Tuning an antibody Fv against KhpA

The target is the bacterial RNA-binding protein KhpA: MEDLLNTLIEPLVSDIKKIAIKRQEQEGGIKFTVNVPKEDIAKVIGKEGKMVKAIKNLLKIRAVKENKFVTLEIEEA

The starting Fv, with each chain numbered sequentially: VH: EVQLVQSGAEVKKPGSSVKVSCKASGGTSNEYTLSWVRQAPGQGLEWMGGILFEFNFKNYAQKFQGRVTITADESTSTAYMELSSLRSEDTAVYYCARQDDDENTPPSWGQGTLVTVSS VL: NFMLTQPHSVSESPGKTVTISCTRSSGSIIGDSVYWYQQRPGSAPTTVIYRHDKRPSGVPDRFSGSIDSSSNSASLTISGLKTEDEADYYCQSYDDDLPNYVFGGGTKLTVL

This is the structural model for those sequences.
Amino acid sequence: MEDLLNTLIEPLVSDIKKIAIKRQEQEGGIKFTVNVPKEDIAKVIGKEGKMVKAIKNLLKIRAVKENKFVTLEIEEA
Amino acid sequence: EVQLVQSGAEVKKPGSSVKVSCKASGGTSNEYTLSWVRQAPGQGLEWMGGILFEFNFKNYAQKFQGRVTITADESTSTAYMELSSLRSEDTAVYYCARQDDDENTPPSWGQGTLVTVSS
Amino acid sequence: NFMLTQPHSVSESPGKTVTISCTRSSGSIIGDSVYWYQQRPGSAPTTVIYRHDKRPSGVPDRFSGSIDSSSNSASLTISGLKTEDEADYYCQSYDDDLPNYVFGGGTKLTVL
Repeated sequence: MEDLLNTLIEPLVSDIKKIAIKRQEQEGGIKFTVNVPKEDIAKVIGKEGKMVKAIKNLLKIRAVKENKFVTLEIEEA
Repeated sequence: EVQLVQSGAEVKKPGSSVKVSCKASGGTSNEYTLSWVRQAPGQGLEWMGGILFEFNFKNYAQKFQGRVTITADESTSTAYMELSSLRSEDTAVYYCARQDDDENTPPSWGQGTLVTVSS
Repeated sequence: NFMLTQPHSVSESPGKTVTISCTRSSGSIIGDSVYWYQQRPGSAPTTVIYRHDKRPSGVPDRFSGSIDSSSNSASLTISGLKTEDEADYYCQSYDDDLPNYVFGGGTKLTVL
């Protein structure tokens, strides 16, 4: 799942090396927290939050294949 | 369909803080944005900040950065806005506004909370 | 980052049609949803148009919303004006970059 998240975020940001993804194991699932630089945060969130929702929906498809729930949080660096 | 009910009017002294609540009823989804908007007497609507609840993403208008904190309590369906270091120019009606991701749901507004800052 | 500019006031006679403009200063008006709110004196805003041109249940069909890419503007049109339509009207859209609200300055509609 982390590999997919990196793949989806890479084209949205100016420098993928500045993106930090924290993975936390939780009961029944995985929580991802993505730390995004200020200059890139808007592209990751998208207009009306549509981009980040699309990213989560794709993660959910992968999570179903692994029998896990996924939570996605976004924070500004 | 979603009703937003805000806490009652408050009178505050300069330098203090105020915390306004906004309780939602009728909604079952966490897929929404909740914004705080204020209106000083005789003035237009001014966006203060909001929360994209599903992703715990908060954003604030630059004018209020450092003075405003937006929080939410999912268990009670209640959002909060706290404004610190109050000044007389913060006297206004404070509104919460909710927009669900569902394209067929119009935005909902709370009834407003009058905050009066006077010495 | 950008502004939404509305006329400060408009007036028109009962039964006539008025159009309130909302011009975006930069970025495309088409790219972000536009909302229209009615506010009567002493009351909270209520939604009359959402997502460019949709009407909430209970809003009369004489209220309509449109966008015009050539002028980079949105419009609220109210036909068959009634005295009860006298109110302040605000347009709202989103920042290009973030899900932040941007409000127009408001338009006072007088029905004479």

All structures here are computed, and each mutation's effect is inferred from the predicted interface rather than measured.

Problem: What does VL D96E, a longer acid in CDR-L3, do?

Solution: Predicted binding is about the same. Aspartate only grazes target K47, and glutamate grazes target A42 as well without engaging either firmly. The starting design remains the baseline, the best design so far.

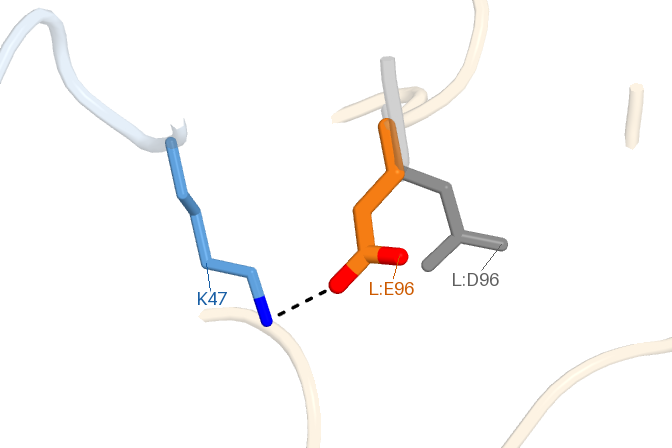
VL D96E beside target K47, with the old side chain gray, the new one orange and target residues blue. Only one of the repeated predictions is pictured each time, with dashes for its possible hydrogen bonds; the description keeps to bonds found in a majority of the models.

Problem: What happens when VH Q99K adds a positive charge to CDR-H3?

Solution: The design ranks better and becomes the baseline. Glutamine brushes target E48, while lysine has no lasting target contact, so the benefit is probably indirect. Elsewhere, VL D96 gains a salt bridge to target K47 and VL L98 settles against target I45, although VL R24 comes near the like charge of K47.

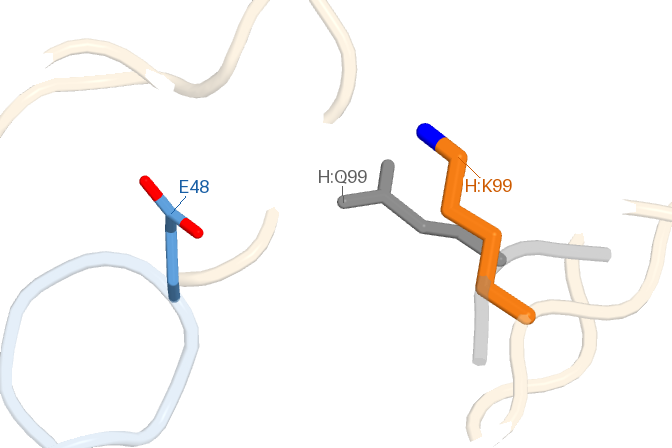
VH Q99K with target E48.

Problem: How does VL G31D, in CDR-L1, fare?

Solution: The ranking hardly moves, and the baseline stays. Faint contacts with target E48 and K50 give way to one with K47. VH E31 and E54 gain salt bridges to target K53, while VH D101 stops packing against it. New salt bridges evidently do not guarantee a better rank.

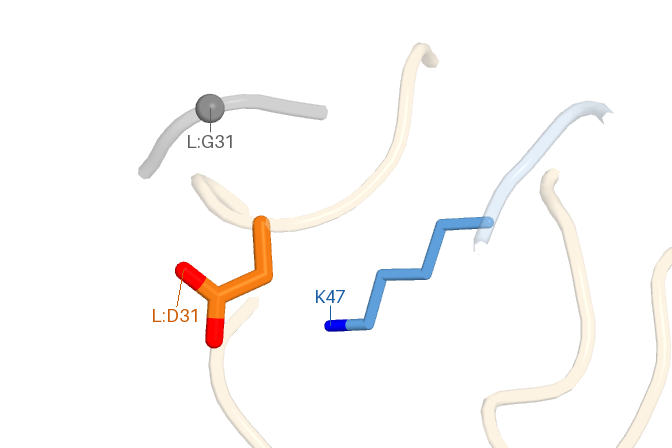
VL G31D with target K47.

Problem: What if VL G31D and D96E are combined with VL S33N in CDR-L1 and VH F53V in CDR-H2?

Solution: Predicted affinity rises, and all four enter the baseline. VL D31 makes a backbone hydrogen bond with target K47, and VL N33 keeps serine's hydrogen bond to target E48. VL E96 loses aspartate's salt bridge to K47, and VH position 53 makes no stable target contact with either side chain.

Salt bridges also appear from VH E31 and E54 to target K53, and from VH E103 to target K50. Pairing more lysines may help, but no single mutation can take the credit.

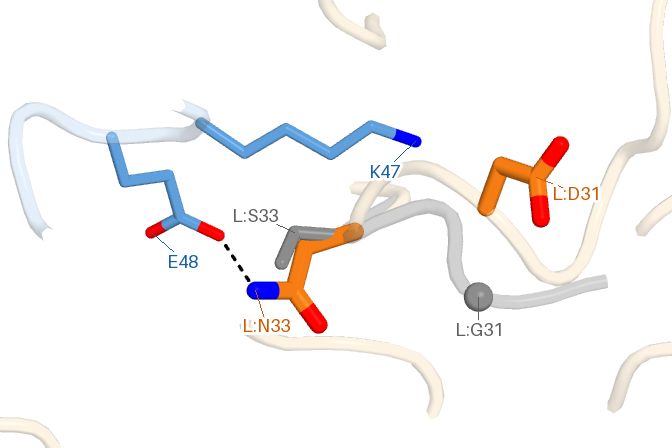
VL S33N and G31D with target K47 and E48, the old binder laid onto the new pose.

Problem: Does removing a side chain from CDR-H1 with VH S29G matter?

Solution: Predicted affinity holds level, and the mutation is dropped. Neither residue engages the target consistently, which likely explains the indifference.

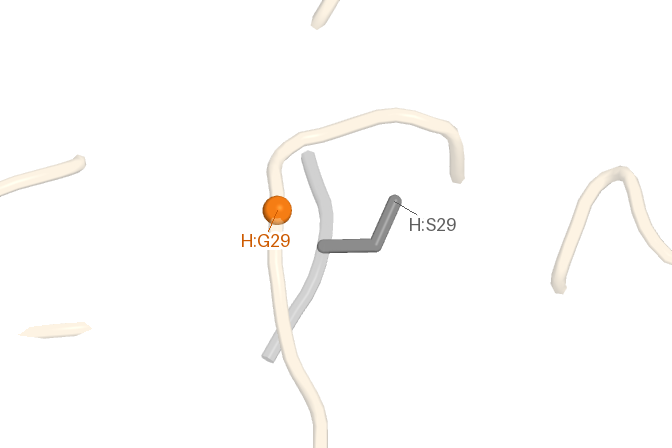
VH S29G, with no target residue close enough to draw.

Problem: What follows from VH E54Q and N56H in CDR-H2, with VL Y94H and L98K in CDR-L3?

Solution: Predicted binding is far weaker, so the baseline stands. VH E54 forms salt bridges with K53 and K56 on a target helix. Neutral glutamine keeps only packing and a hydrogen bond at K56, and VH E31 also loses its bridge to K53. The histidines preserve their predecessors' packing, VH H56 on target E73 and VL H94 on target E48, while VL K98 loses leucine's slight touch on target I45. Lost charge pairing is a plausible cause, though four mutations share the result.

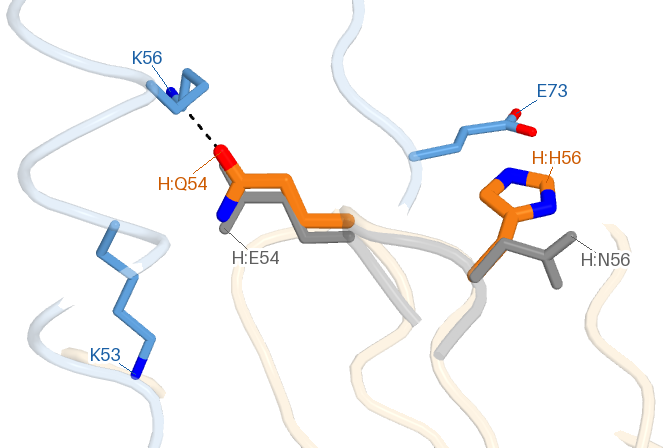
VH E54Q and N56H with target K53, K56 and E73.

Problem: What does shortening a CDR-H3 acid with VH E103D do?

Solution: It ranks about the same and is not kept. The salt bridge to target K50 fades to a marginal contact, suggesting that this pair contributes little.

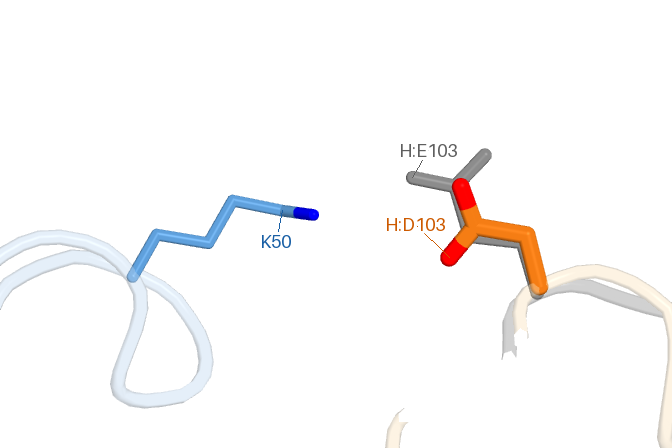
VH E103D with target K50.

Problem: How does VH E54D fare alongside VL D31Q, R51G and L98N, one in each VL CDR?

Solution: The set is predicted to diminish binding and is discarded. The shorter VH D54 still pairs with target K56 but no longer reaches K53. VL G51 gives up arginine's salt bridge to target E48, and VL N98 loses a faint contact with target I45. VL Q31 retains the backbone hydrogen bond with target K47. Either missing salt bridge could matter, but this trial cannot separate them.

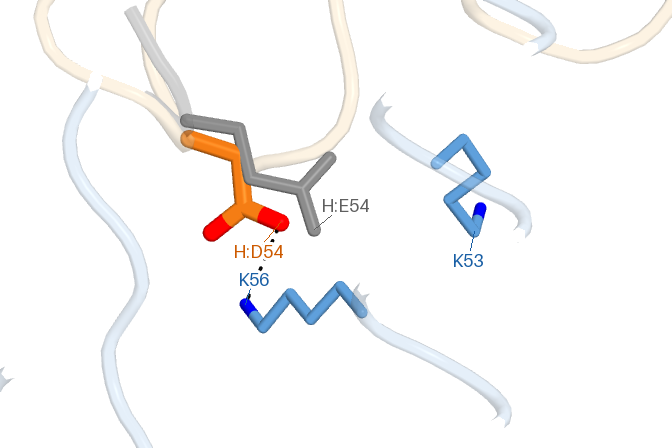
VH E54D with target K53 and K56.

Problem: What about VH E54P on its own?

Solution: Predicted affinity falls sharply, and glutamate stays. Proline cannot form salt bridges with target K53 and K56, and merely skims target L72 and E73. VH E31 switches its bridge from K53 to K56, apparently without making up the loss. Proline's rigid backbone may also strain CDR-H2.

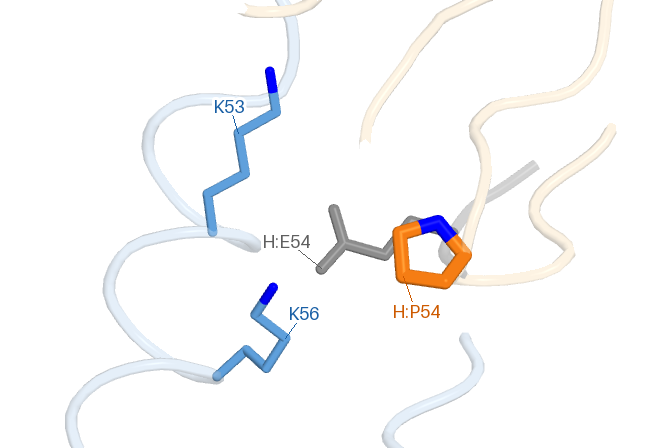
VH E54P with target K53 and K56.

Problem: What results from VH N56S and F57W in CDR-H2, plus VL D31G and R51N?

Solution: The design ranks far worse and is set aside. VH S56 adds a hydrogen bond to target E73, but VH W57 keeps only I41 and I45 of phenylalanine's target partners, losing I74. VL G31 loses the backbone hydrogen bond with target K47, and VL N51 the salt bridge to target E48. The binder also shifts on the target. Tryptophan may be too bulky here, but its effect is not isolated.

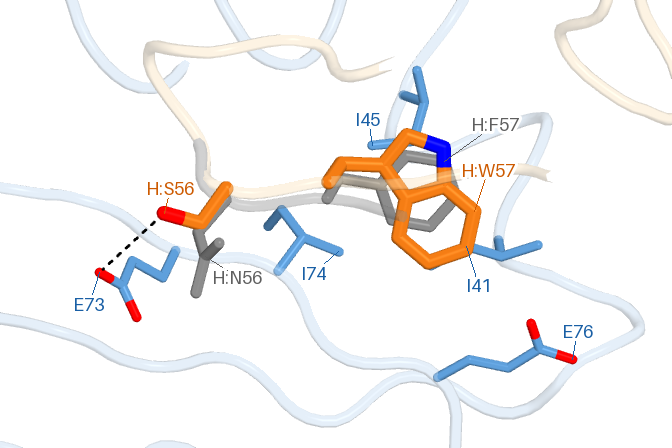
VH F57W and N56S with target I41, I45, E73, I74 and E76.

Problem: How does CDR-H2 respond to VH F55A?

Solution: Predicted binding is much weaker, so phenylalanine is retained. Its ring lies against target V52, K53, K56 and L72, spanning helix and strand. Alanine keeps the backbone-to-backbone hydrogen bond with target I74 but packs only against V52, and neighbouring VH E54 loses both salt bridges. The ring probably both buries nonpolar surface and helps position that acid.

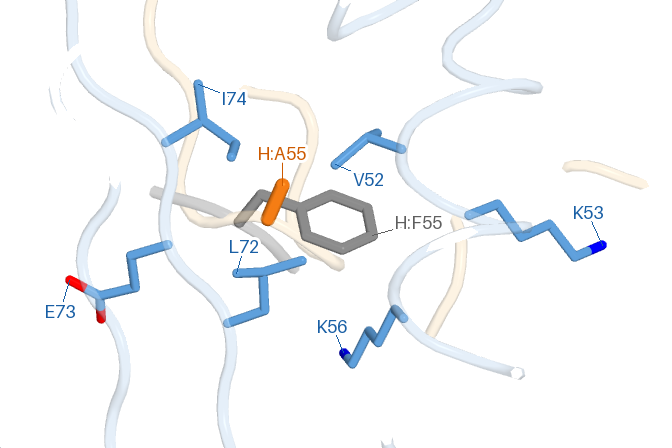
VH F55A with target V52, K53, K56, L72, E73 and I74.

Problem: What does exchanging one hydrophobic residue for another in VH F57V do?

Solution: It ranks worse, leaving the baseline unchanged. Valine reaches target I45 and I74 but not I41. Although VL L98 gains packing on target A42, valine seems too small to cover the three isoleucines.

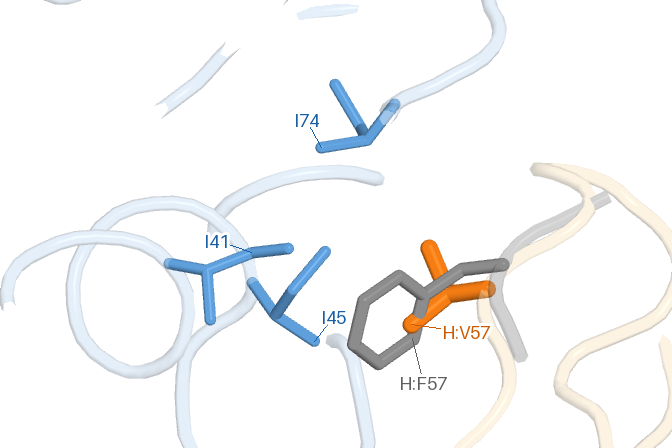
VH F57V with target I41, I45 and I74.

Problem: What happens when VH E31R reverses a charge in CDR-H1?

Solution: Predicted affinity falls, and the mutation is rejected. The salt bridge to target K53 disappears, and arginine finds no regular partner. The bridges from VH E54 to K53 and VH E103 to target K50 also go. A positive side chain probably suits this lysine-rich helix poorly.

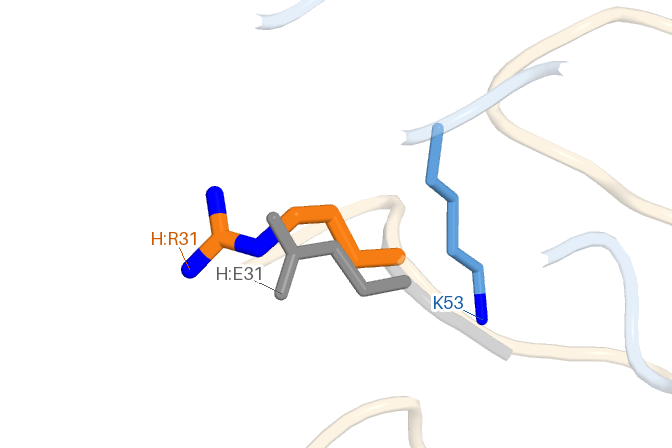
VH E31R with target K53.

Problem: What happens when VL D32N removes a charge from CDR-L1?

Solution: The mutation is predicted to boost binding and joins the baseline. Asparagine rests against target K47 in place of aspartate's salt bridge, and VL R51 loses its bridge to target E48. In exchange, VL N33 and Y35 pack against E48, and VL Y94 hydrogen bonds to the backbone of target G46. Around this target loop, a close fit appears to be worth more than those two charge pairs.

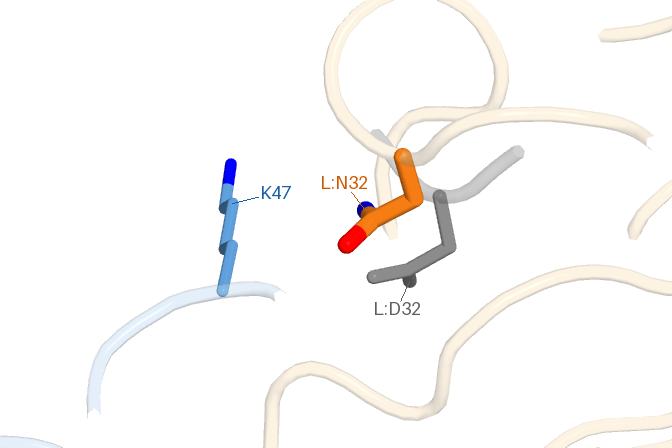
VL D32N with target K47.

Problem: How does flexible glycine fare in VH E54G?

Solution: Predicted binding is weaker, and the baseline holds. Packing and salt bridges with target K53 and K56 give way to glancing contacts with K56 and L72, and VH E31 again moves its bridge to K56. Since both glycine and proline rank below glutamate, the missing acidic side chain is the likely common cause.

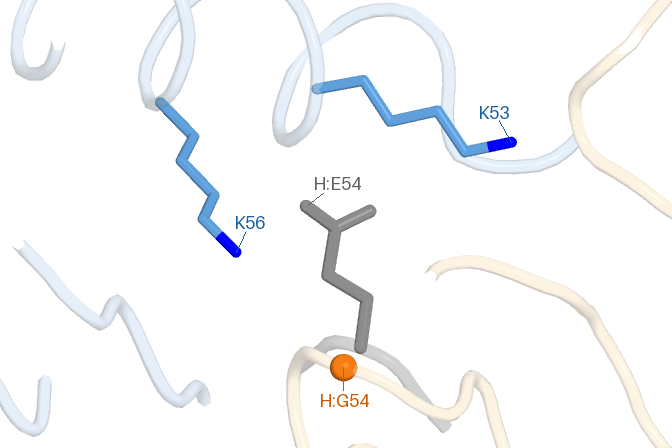
VH E54G with target K53 and K56.

The best design carries VH F53V and Q99K with VL G31D, D32N, S33N and D96E. It ranks far better than the start, and its interface is predicted with confidence.

Its sequence: VH: EVQLVQSGAEVKKPGSSVKVSCKASGGTSNEYTLSWVRQAPGQGLEWMGGILVEFNFKNYAQKFQGRVTITADESTSTAYMELSSLRSEDTAVYYCARKDDDENTPPSWGQGTLVTVSS VL: NFMLTQPHSVSESPGKTVTISCTRSSGSIIDNNVYWYQQRPGSAPTTVIYRHDKRPSGVPDRFSGSIDSSSNSASLTISGLKTEDEADYYCQSYDEDLPNYVFGGGTKLTVL

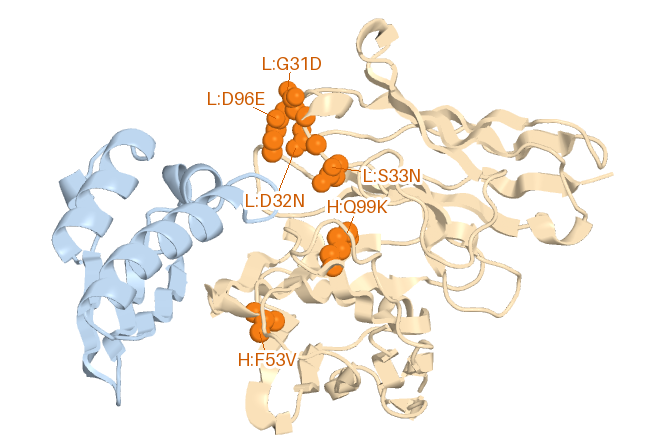
The whole final complex, with the target pale blue, the binder pale orange and side chains that differ from the start as orange spheres.

The predictions favor a binder anchored by CDR-H2, with phenylalanine at VH 55 against the target's helix and strand, and another at VH 57 covering target I41, I45 and I74. They also favor acids facing the helix lysines: glutamate at VH 54 for target K53 and K56, supported by VH E31 at K53. The salt bridge from VH E103 to target K50 seems dispensable, while lysine at VH 99 is preferred despite making no steady contact.

Along the target loop from G46 to E48, the predictions favor snug packing and hydrogen bonds from VL N32, N33, Y35 and Y94, with a neutral amide preferred to aspartate at VL 32. They argue against shrinking either phenylalanine, placing arginine at VH 31, or giving up the glutamate at VH 54, especially for proline.